Let's begin with a tryptophan. It sits on a strand of our target, an SRPBCC domain-containing protein from Streptococcus hyovaginalis, in a site rich in aromatic and acidic side chains.

Here is the target: MQSQLHQRDGYWYHRMAFQYPMSQADVWEYLTKTEKLSSWFPELEASEKAWHFVMVDFREDLPFLECLPEKKLAVQWDQAVVTFSLTEDGLVFQEKIPVSYQNEFADAIKDMVGWAVHMERLEALFNGESLPDFEPLIAKWEKYLRQESAKHVL

And here is our starting nanobody: EVQLVESGGRLVRTGGSLRLSCAASGFIANIYIWGWFRQAPGKEREVVAAINDFPTLRWHADFVKGRFTISRDNAKNTVYLQMNSLKPEDTAVYYCAAVKSSSRDLRWDYWGQGTQVTVSS

Folding the sequences together gives this model.
Amino acid sequence: MQSQLHQRDGYWYHRMAFQYPMSQADVWEYLTKTEKLSSWFPELEASEKAWHFVMVDFREDLPFLECLPEKKLAVQWDQAVVTFSLTEDGLVFQEKIPVSYQNEFADAIKDMVGWAVHMERLEALFNGESLPDFEPLIAKWEKYLRQESAKHVL
Amino acid sequence: EVQLVESGGRLVRTGGSLRLSCAASGFIANIYIWGWFRQAPGKEREVVAAINDFPTLRWHADFVKGRFTISRDNAKNTVYLQMNSLKPEDTAVYYCAAVKSSSRDLRWDYWGQGTQVTVSS
């Protein structure tokens, strides 16, 4: 798993990249078919134009901002935009989130940790590995992303 | 056993602001999703807002969008509801609820006792 964190124009850009041992069409199904998507992100369902975050009492629609079949998917996720780009060379994930993204006690770093954990789980799934426990991954990515973000003083 | 305790409900004037808190105590469970519900006299309980953990996704019912904001503090096992531009129709008992992280059926496992919010004209 490759990772780079950059700050530009008031946004964090967190890029993660890894290769996959299957076709782009197969990987695309893990983003756009409910059964495959829910195998790495259980709360998500997919339709033609959106992801849906589904709970017993509510459903939040997460519209696709860009959908190029087997090539690119961009999804509005709260105040973030998450982008999946597929090529022969692998999957590139990018989260774009405001530096000022926070409520009183959460911050953009914690949101980026969440996506990093899901990407590690997706990589493991593509490689036929057991899904890793998320608590160790949360600790790993929080330490890393807080260290990387500190390099962008102001 | 996890116990949820709400606080902060009181009387405020129309157009005012209020912040509700809900803290978890007892045996600490990983809370995956927090929610706020409300119940006005003679009405069904309705979901107001929810927030999940990692990655953060906040959801607000249409009738409170732009006025209420859910937030959380993981270190304190606490969820908040910031309520701005309050209207008389926001008068209700407000309940917090939680889904534990081990739950795969995404049901509300824990409920608070409620806190009264009253908005006067």
């Amino acid at each position: 798993m490759q990772s780079q964190l950059h700050q530009r124009d008031g946004y964090w850009y967190h890029r993660m990249a890894f290769q996959y041992p299957m076709s782009q069409a197969d990987v695309w199904e893990y983003l756009t078919k409910t059964e495959k998507l829910s195998s790495w992100f259980p709360e998500l369902e997919a339709s033609e134009k959106a992801w849906h975050f589904v709970m017993v009492d509510f459903r939040e629609d997460l519209p696709f901002l860009e959908c190029l079949p087997e090539k690119k998917l961009a999804v509005q996720w709260d105040q973030a935009v998450v982008t999946f780009s597929l090529t022969e060379d692998g999957l590139v994930f990018q989260e774009k989130i405001p530096v000022s993204y926070q409520n009183e006690f959460a911050d953009a770093i914690k949101d980026m940790v969440g996506w990093a954990v899901h990407m590690e789980r997706l990589e493991a799934l593509f490689n036929g590995e057991s899904l890793p426990d998320f608590e160790p991954l949360i600790a790993k990515w929080e330490k890393y992303l807080r260290q990387e973000s500190a390099k962008h003083v102001l | 056993e996890v116990q949820l305790v709400e606080s902060g409900g009181r009387l405020v004037r129309t157009g005012g602001s209020l912040r509700l808190s809900c803290a978890a105590s007892g045996f600490i469970a990983n809370i995956y999703i927090w929610g706020w519900f409300r119940q006005a006299p003679g009405k069904e309980r309705e979901v107001v807002a929810a927030i999940n953990d990692f990655p953060t996704l906040r959801w607000h019912a249409d009738f409170v969008k732009g006025r209420f904001t859910i937030s959380r503090d993981n270190a304190k096992n606490t969820v908040y509801l910031q309520m701005n531009s309050l209207k008389p129709e926001d008068t209700a008992v407000y309940y917090c609820a939680a889904v534990k992280s081990s739950s795969r059926d995404l049901r509300w496992d824990y409920w608070g006792q409620g806190t009264q919010v009253t908005v006067s004209s």

Every structure and binding outcome you will meet is computed, with nothing measured. Numbering runs sequentially along each chain, not by an antibody scheme.

That tryptophan is the target's W77, and the binder's CDR2 loop lies against it. CDR1 and CDR3 approach target E43 and M55, while the framework reaches target D57, E104 and F105. Each round edits the current lead, our best design so far.

We start in CDR2 with P55→T, T56→N and R58→N. The proline nestles among target F41, W77, G114 and W115, the threonine makes backbone hydrogen bonds to W77 and D111, and the arginine pairs with D78. This set is predicted to underperform the starting design badly. No reliable pose emerges, so we can only suspect a disturbed fit around W77.

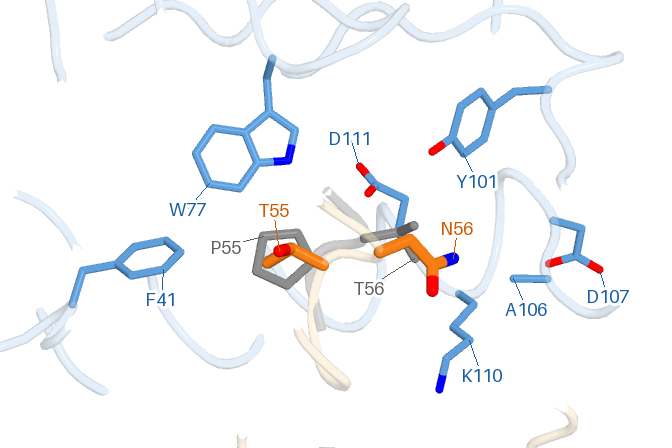
P55→T and T56→N near target F41, W77 and D111, with old side chains gray, new ones orange and target residues blue. Throughout, dashed lines are the polar contacts of just the one model drawn; only those that persist from model to model count as bonds in the text.

Next come Y32→F and L57→P. The CDR1 tyrosine hydrogen-bonds to target E43; the CDR2 leucine touches F53, E60, L62, W77 and D78. If we introduce both, we see far looser predicted binding and no trustworthy pose. Proline may distort the loop, though we cannot separate the edits.

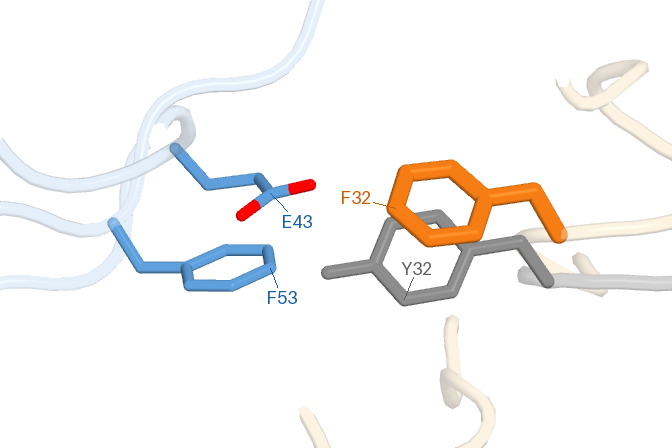
Y32→F, laid onto the earlier design's pose, beside target E43 and F53.

Now take F54→Q and R58→N in CDR2, where the phenylalanine rests on target G114 and I138 and the arginine pairs with D78. When you put these in, predicted affinity falls steeply, and the binder's placement is again uncertain. Giving up both a ring and a charge may cost too much.

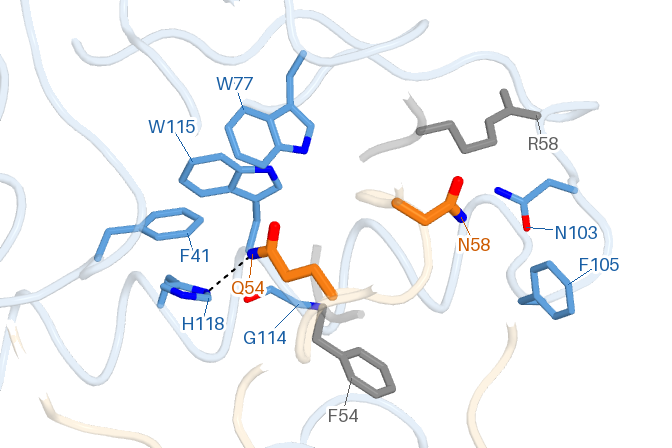
F54→Q and R58→N, with target W77, N103, F105 and G114.

Staying in CDR2, we try A50→V, F54→Y and P55→M. The alanine touches target F58, the phenylalanine G114 and I138, and the proline the pocket beside W77. In simulations, this variant is predicted to bind far less favorably, without a dependable pose. Larger side chains may crowd the fit. The starting design remains the current lead.

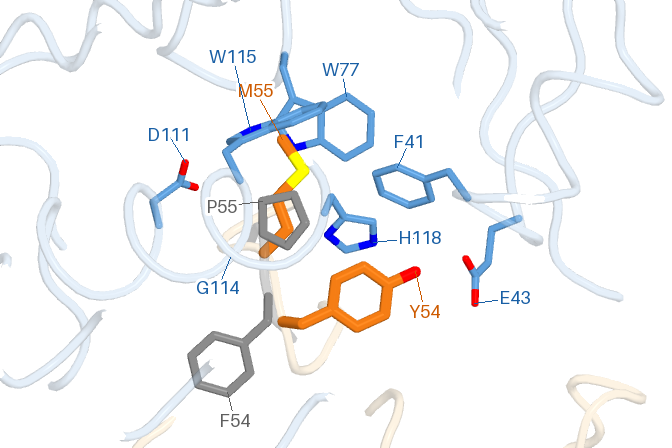
F54→Y and P55→M, laid onto the earlier design's pose, near target F41, W77, G114 and W115.

We move to CDR1 for N30→S and Y32→D. The asparagine grazes target E135, and the tyrosine leans on and hydrogen-bonds to E43. The pair is predicted to outperform the current lead, so we keep it. Yet binder S30 makes no lasting contact, and D32 puts a negative charge near the target's negative E43. The contacts don't explain this gain.

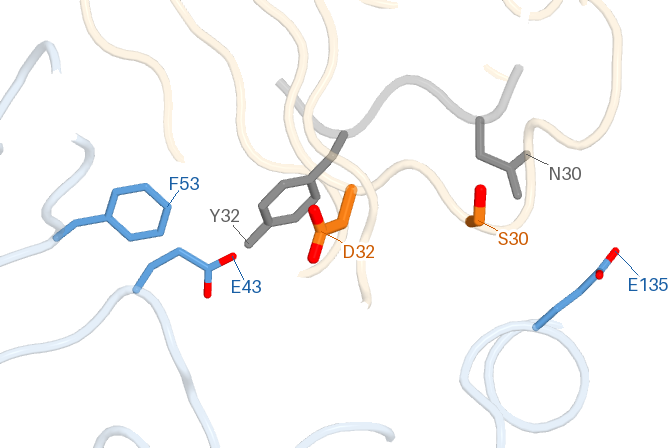
Y32→D and N30→S, with target E43, F53 and E135.

This round combines D53→E and F54→Y with W108→F in CDR3. The aspartate has no steady partner, the phenylalanine lies against target K110, V113, G114 and I138, and the tryptophan touches M55 and F58 while hydrogen-bonding to D57. If we introduce all three, we see tighter modelled binding, and they carry forward. Binder E53 forms a salt bridge with target K110, plausibly thanks to its extra methylene. Both new rings keep their packing, though the D57 bond goes, and binder L106 gains a backbone hydrogen bond with target V56. No single edit can claim the credit.

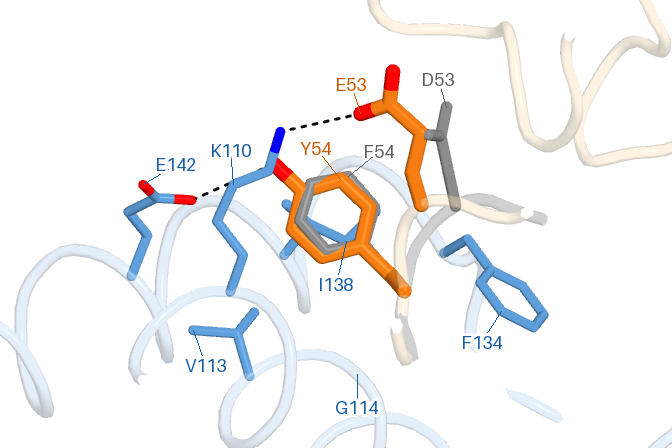
F54→Y and D53→E, with target K110, V113, G114 and I138.

Consider Y54→W, R58→S and W59→V, all in CDR2. The tyrosine covers that same helical patch, the arginine now touches target N103, and the tryptophan lies on F58 and E60, hydrogen-bonding to the backbone of R59. When you make these edits, computed affinity drops sharply. Binder W54 keeps its neighbors, but S58 loses contact, V59 lacks the hydrogen bond, and the framework lets go of target D57. The smaller side chains may leave this flank poorly supported.

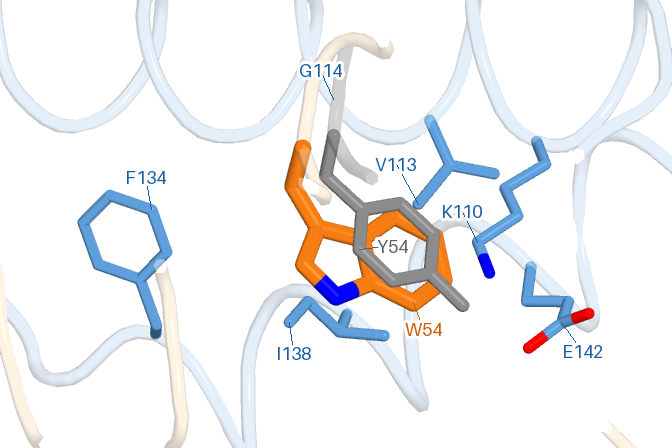
Y54→W, with target K110, V113, G114 and I138.

Over in CDR3, we try S101→Y and L106→K. The serine just brushes target F134; the leucine touches P42, E43 and M55 and pairs backbones with V56. In simulations, the variant is predicted to bind more favorably, and it becomes the current lead. Binder Y101 reaches target F134 and I138. The lysine keeps M55 and V56, hydrogen-bonds to the backbone of P42 and forms a salt bridge with E45. Both plausibly help: a ring covers nonpolar surface, and a positive charge meets an acidic edge.

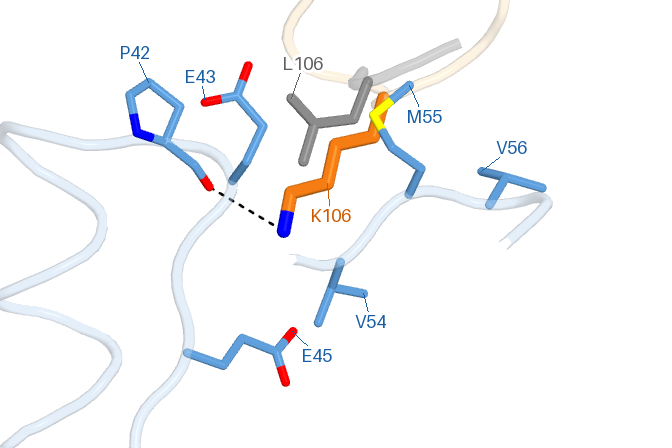
L106→K, with target P42, E45, M55 and V56.

What about Y54→M and K106→Y? The tyrosine, on its helical patch, now also hydrogen-bonds to target E142, and the lysine holds P42, E45, M55 and V56. This pair is predicted to trail the current lead by a wide margin. The methionine loses G114 and E142; the new tyrosine packs against P42, E43 and M55 but lacks the salt bridge and the V56 bond. Packing apparently cannot replace those polar links.

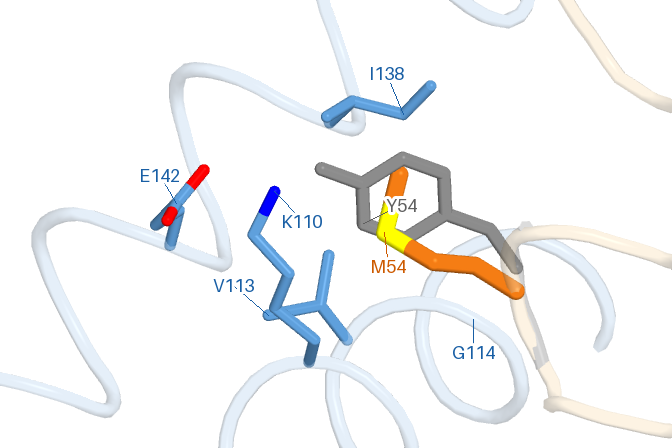
Y54→M, with target K110, V113, I138 and E142.

Now D32→K, Y101→I and F108→L. The aspartate sits near target E43, the tyrosine on F134 and I138, and the phenylalanine on M55 and F58. If we introduce these, we expect much looser binding. The lysine does pair with E43, but the isoleucine loses I138 and the leucine has no stable contact. Losing both rings probably outweighs any benefit from the charge.

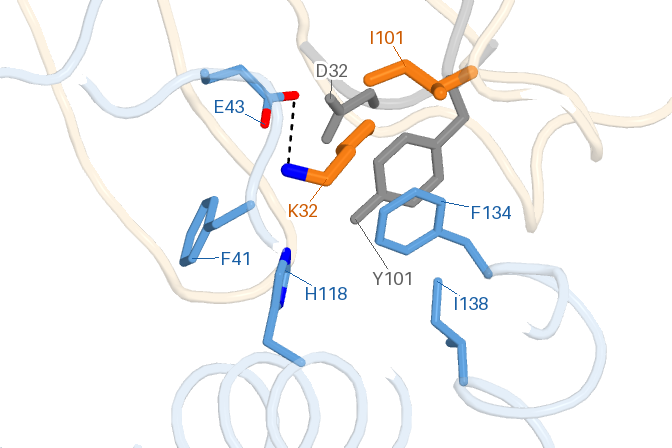
D32→K and Y101→I, with target E43, F134 and I138.

D32→K returns, this time with W59→L and Y101→L. The aspartate neighbors target E43, the tryptophan covers F58 and E60, and the tyrosine F134 and I138. When you put these in, predicted affinity falls. The salt bridge forms again, and both leucines keep the old partners, but packing elsewhere on target M55, D57 and F105 is lost. Perhaps flat rings seat the binder better.

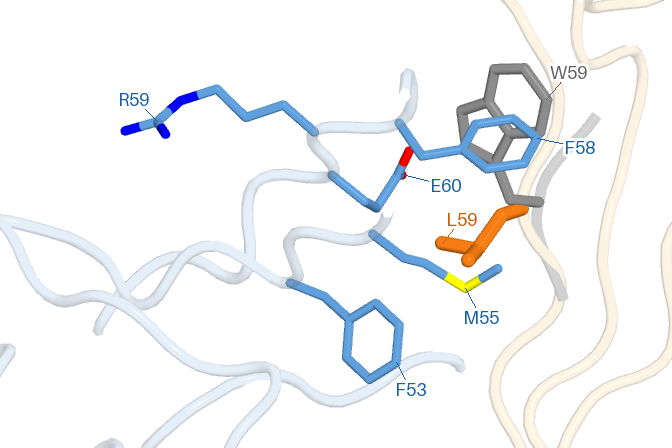
W59→L, with target F53, F58 and E60.

Next are A29→R in CDR1 and R107→G in CDR3. The alanine skims target E135, and the arginine rests on V56. In simulations, this variant is predicted to bind less favorably than the current lead. Binder R29 gains a salt bridge with E135, while G107 hardly reaches the target. Lost packing and a floppier loop could be responsible.

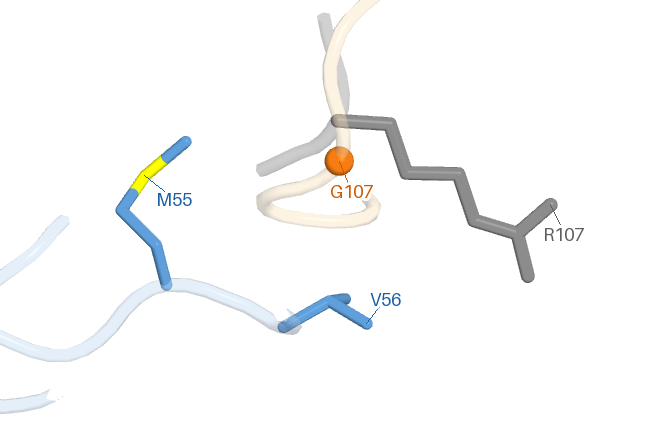
R107→G beside target M55 and V56.

We turn to N52→I in CDR2, with S102→G and S103→N in CDR3. The asparagine touches target F53; neither serine has a regular partner. This set is predicted to beat the current lead, and we carry it forward. The isoleucine spans target F53 and F58, the glycine grazes P42, and the new asparagine stays free. Binder T56 also gains a hydrogen bond to the target's Y101. A nonpolar side chain against aromatic rings is the likeliest explanation, though that edit is never tested alone.

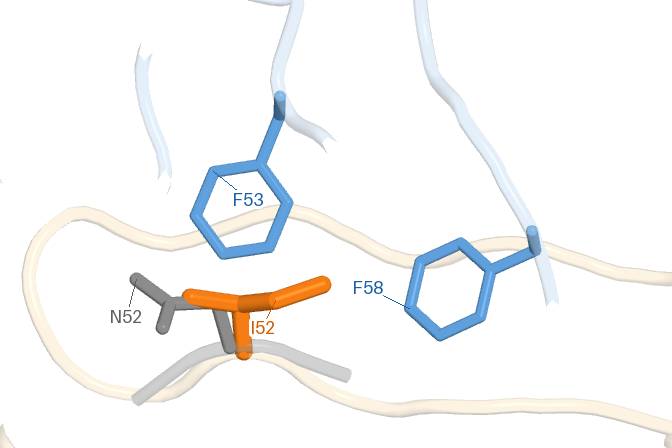
N52→I beside target F53 and F58.

Take A29→H, P55→Y and V99→F. The alanine and the CDR3 valine lightly touch target E135 and M55, respectively, and the proline occupies its pocket by W77. If we introduce these, modelled binding becomes far looser. The histidine adds little, the phenylalanine meets M55, and the tyrosine hydrogen-bonds to H118 but loses W115. Binder T56 also loses its backbone bond to W77, suggesting that the bulky tyrosine pries the loop away.

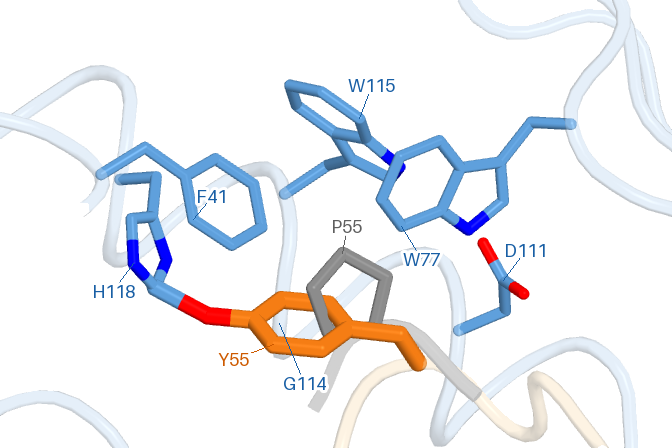
P55→Y, with target F41, W77, W115 and H118.

Then we have Y54→F, L57→V and K106→T. The tyrosine lies across the target's helices, the leucine on F53 and W77, and the lysine against E45, M55 and V56. When you put these in, predicted affinity plunges. The pose shifts: the phenylalanine loses F134, the valine retains its partners, and the threonine makes only glancing contact. Losing the lysine's salt bridge and backbone bond may unmoor CDR3.

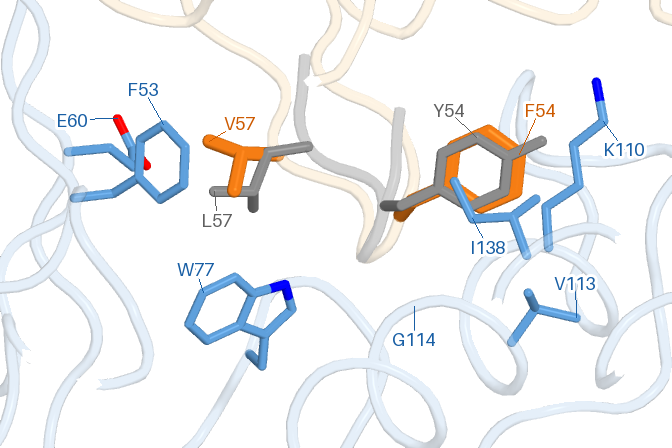
Y54→F and L57→V, with target F53, W77, K110 and I138.

Now try T56→V and R104→V. The threonine makes backbone bonds to target W77 and D111, further hydrogen bonds to target Y101 and D111, and packs against F105, A106 and K110. The CDR3 arginine has no steady contact. In simulations, this variant is predicted to bind about as favorably as the current lead, which we retain. Binder V56 keeps the backbone bonds and packing, and V104 stays unengaged, so threonine's shape seems to matter more than its hydroxyl.

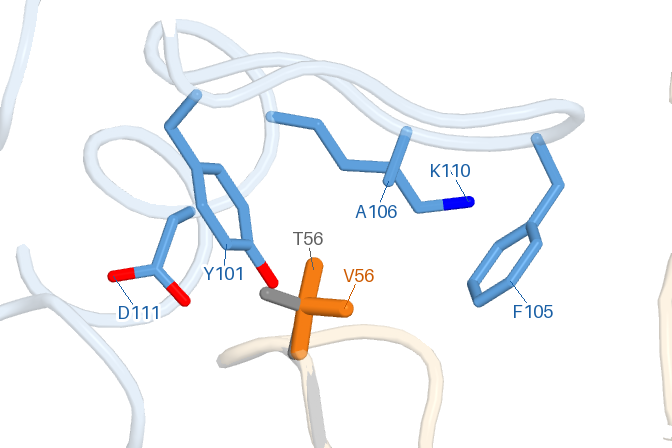
T56→V, with target Y101, F105, K110 and D111.

Our best design therefore carries N30→S, Y32→D, N52→I, D53→E, F54→Y, S101→Y, S102→G, S103→N, L106→K and W108→F. It is predicted to bind far better than the start, with a confidently modelled interface.

Here is its sequence: EVQLVESGGRLVRTGGSLRLSCAASGFIASIDIWGWFRQAPGKEREVVAAIIEYPTLRWHADFVKGRFTISRDNAKNTVYLQMNSLKPEDTAVYYCAAVKYGNRDKRFDYWGQGTQVTVSS

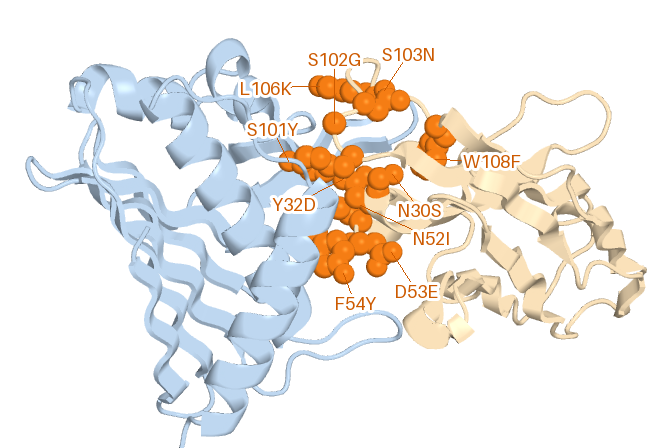
The whole final complex, target pale blue and binder pale orange, with side chains that differ from the start as orange spheres.

So what does this target want? Remembering that the edits came in groups, the predictions favor a CDR2 core with compact P55 in the aromatic pocket, a small branched residue at 56, and L57 against target W77. Around that, they favor nonpolar I52 and aromatic W59 by target F58, Y54 across the helices, and E53 reaching target K110. In CDR3, they favor rings at 101 and 108, facing target F134 and M55, with K106 pairing with target E45 and R107 resting on V56. They disfavor bulk at binder position 55, trimming those rings, and gaining a salt bridge while giving up packing elsewhere.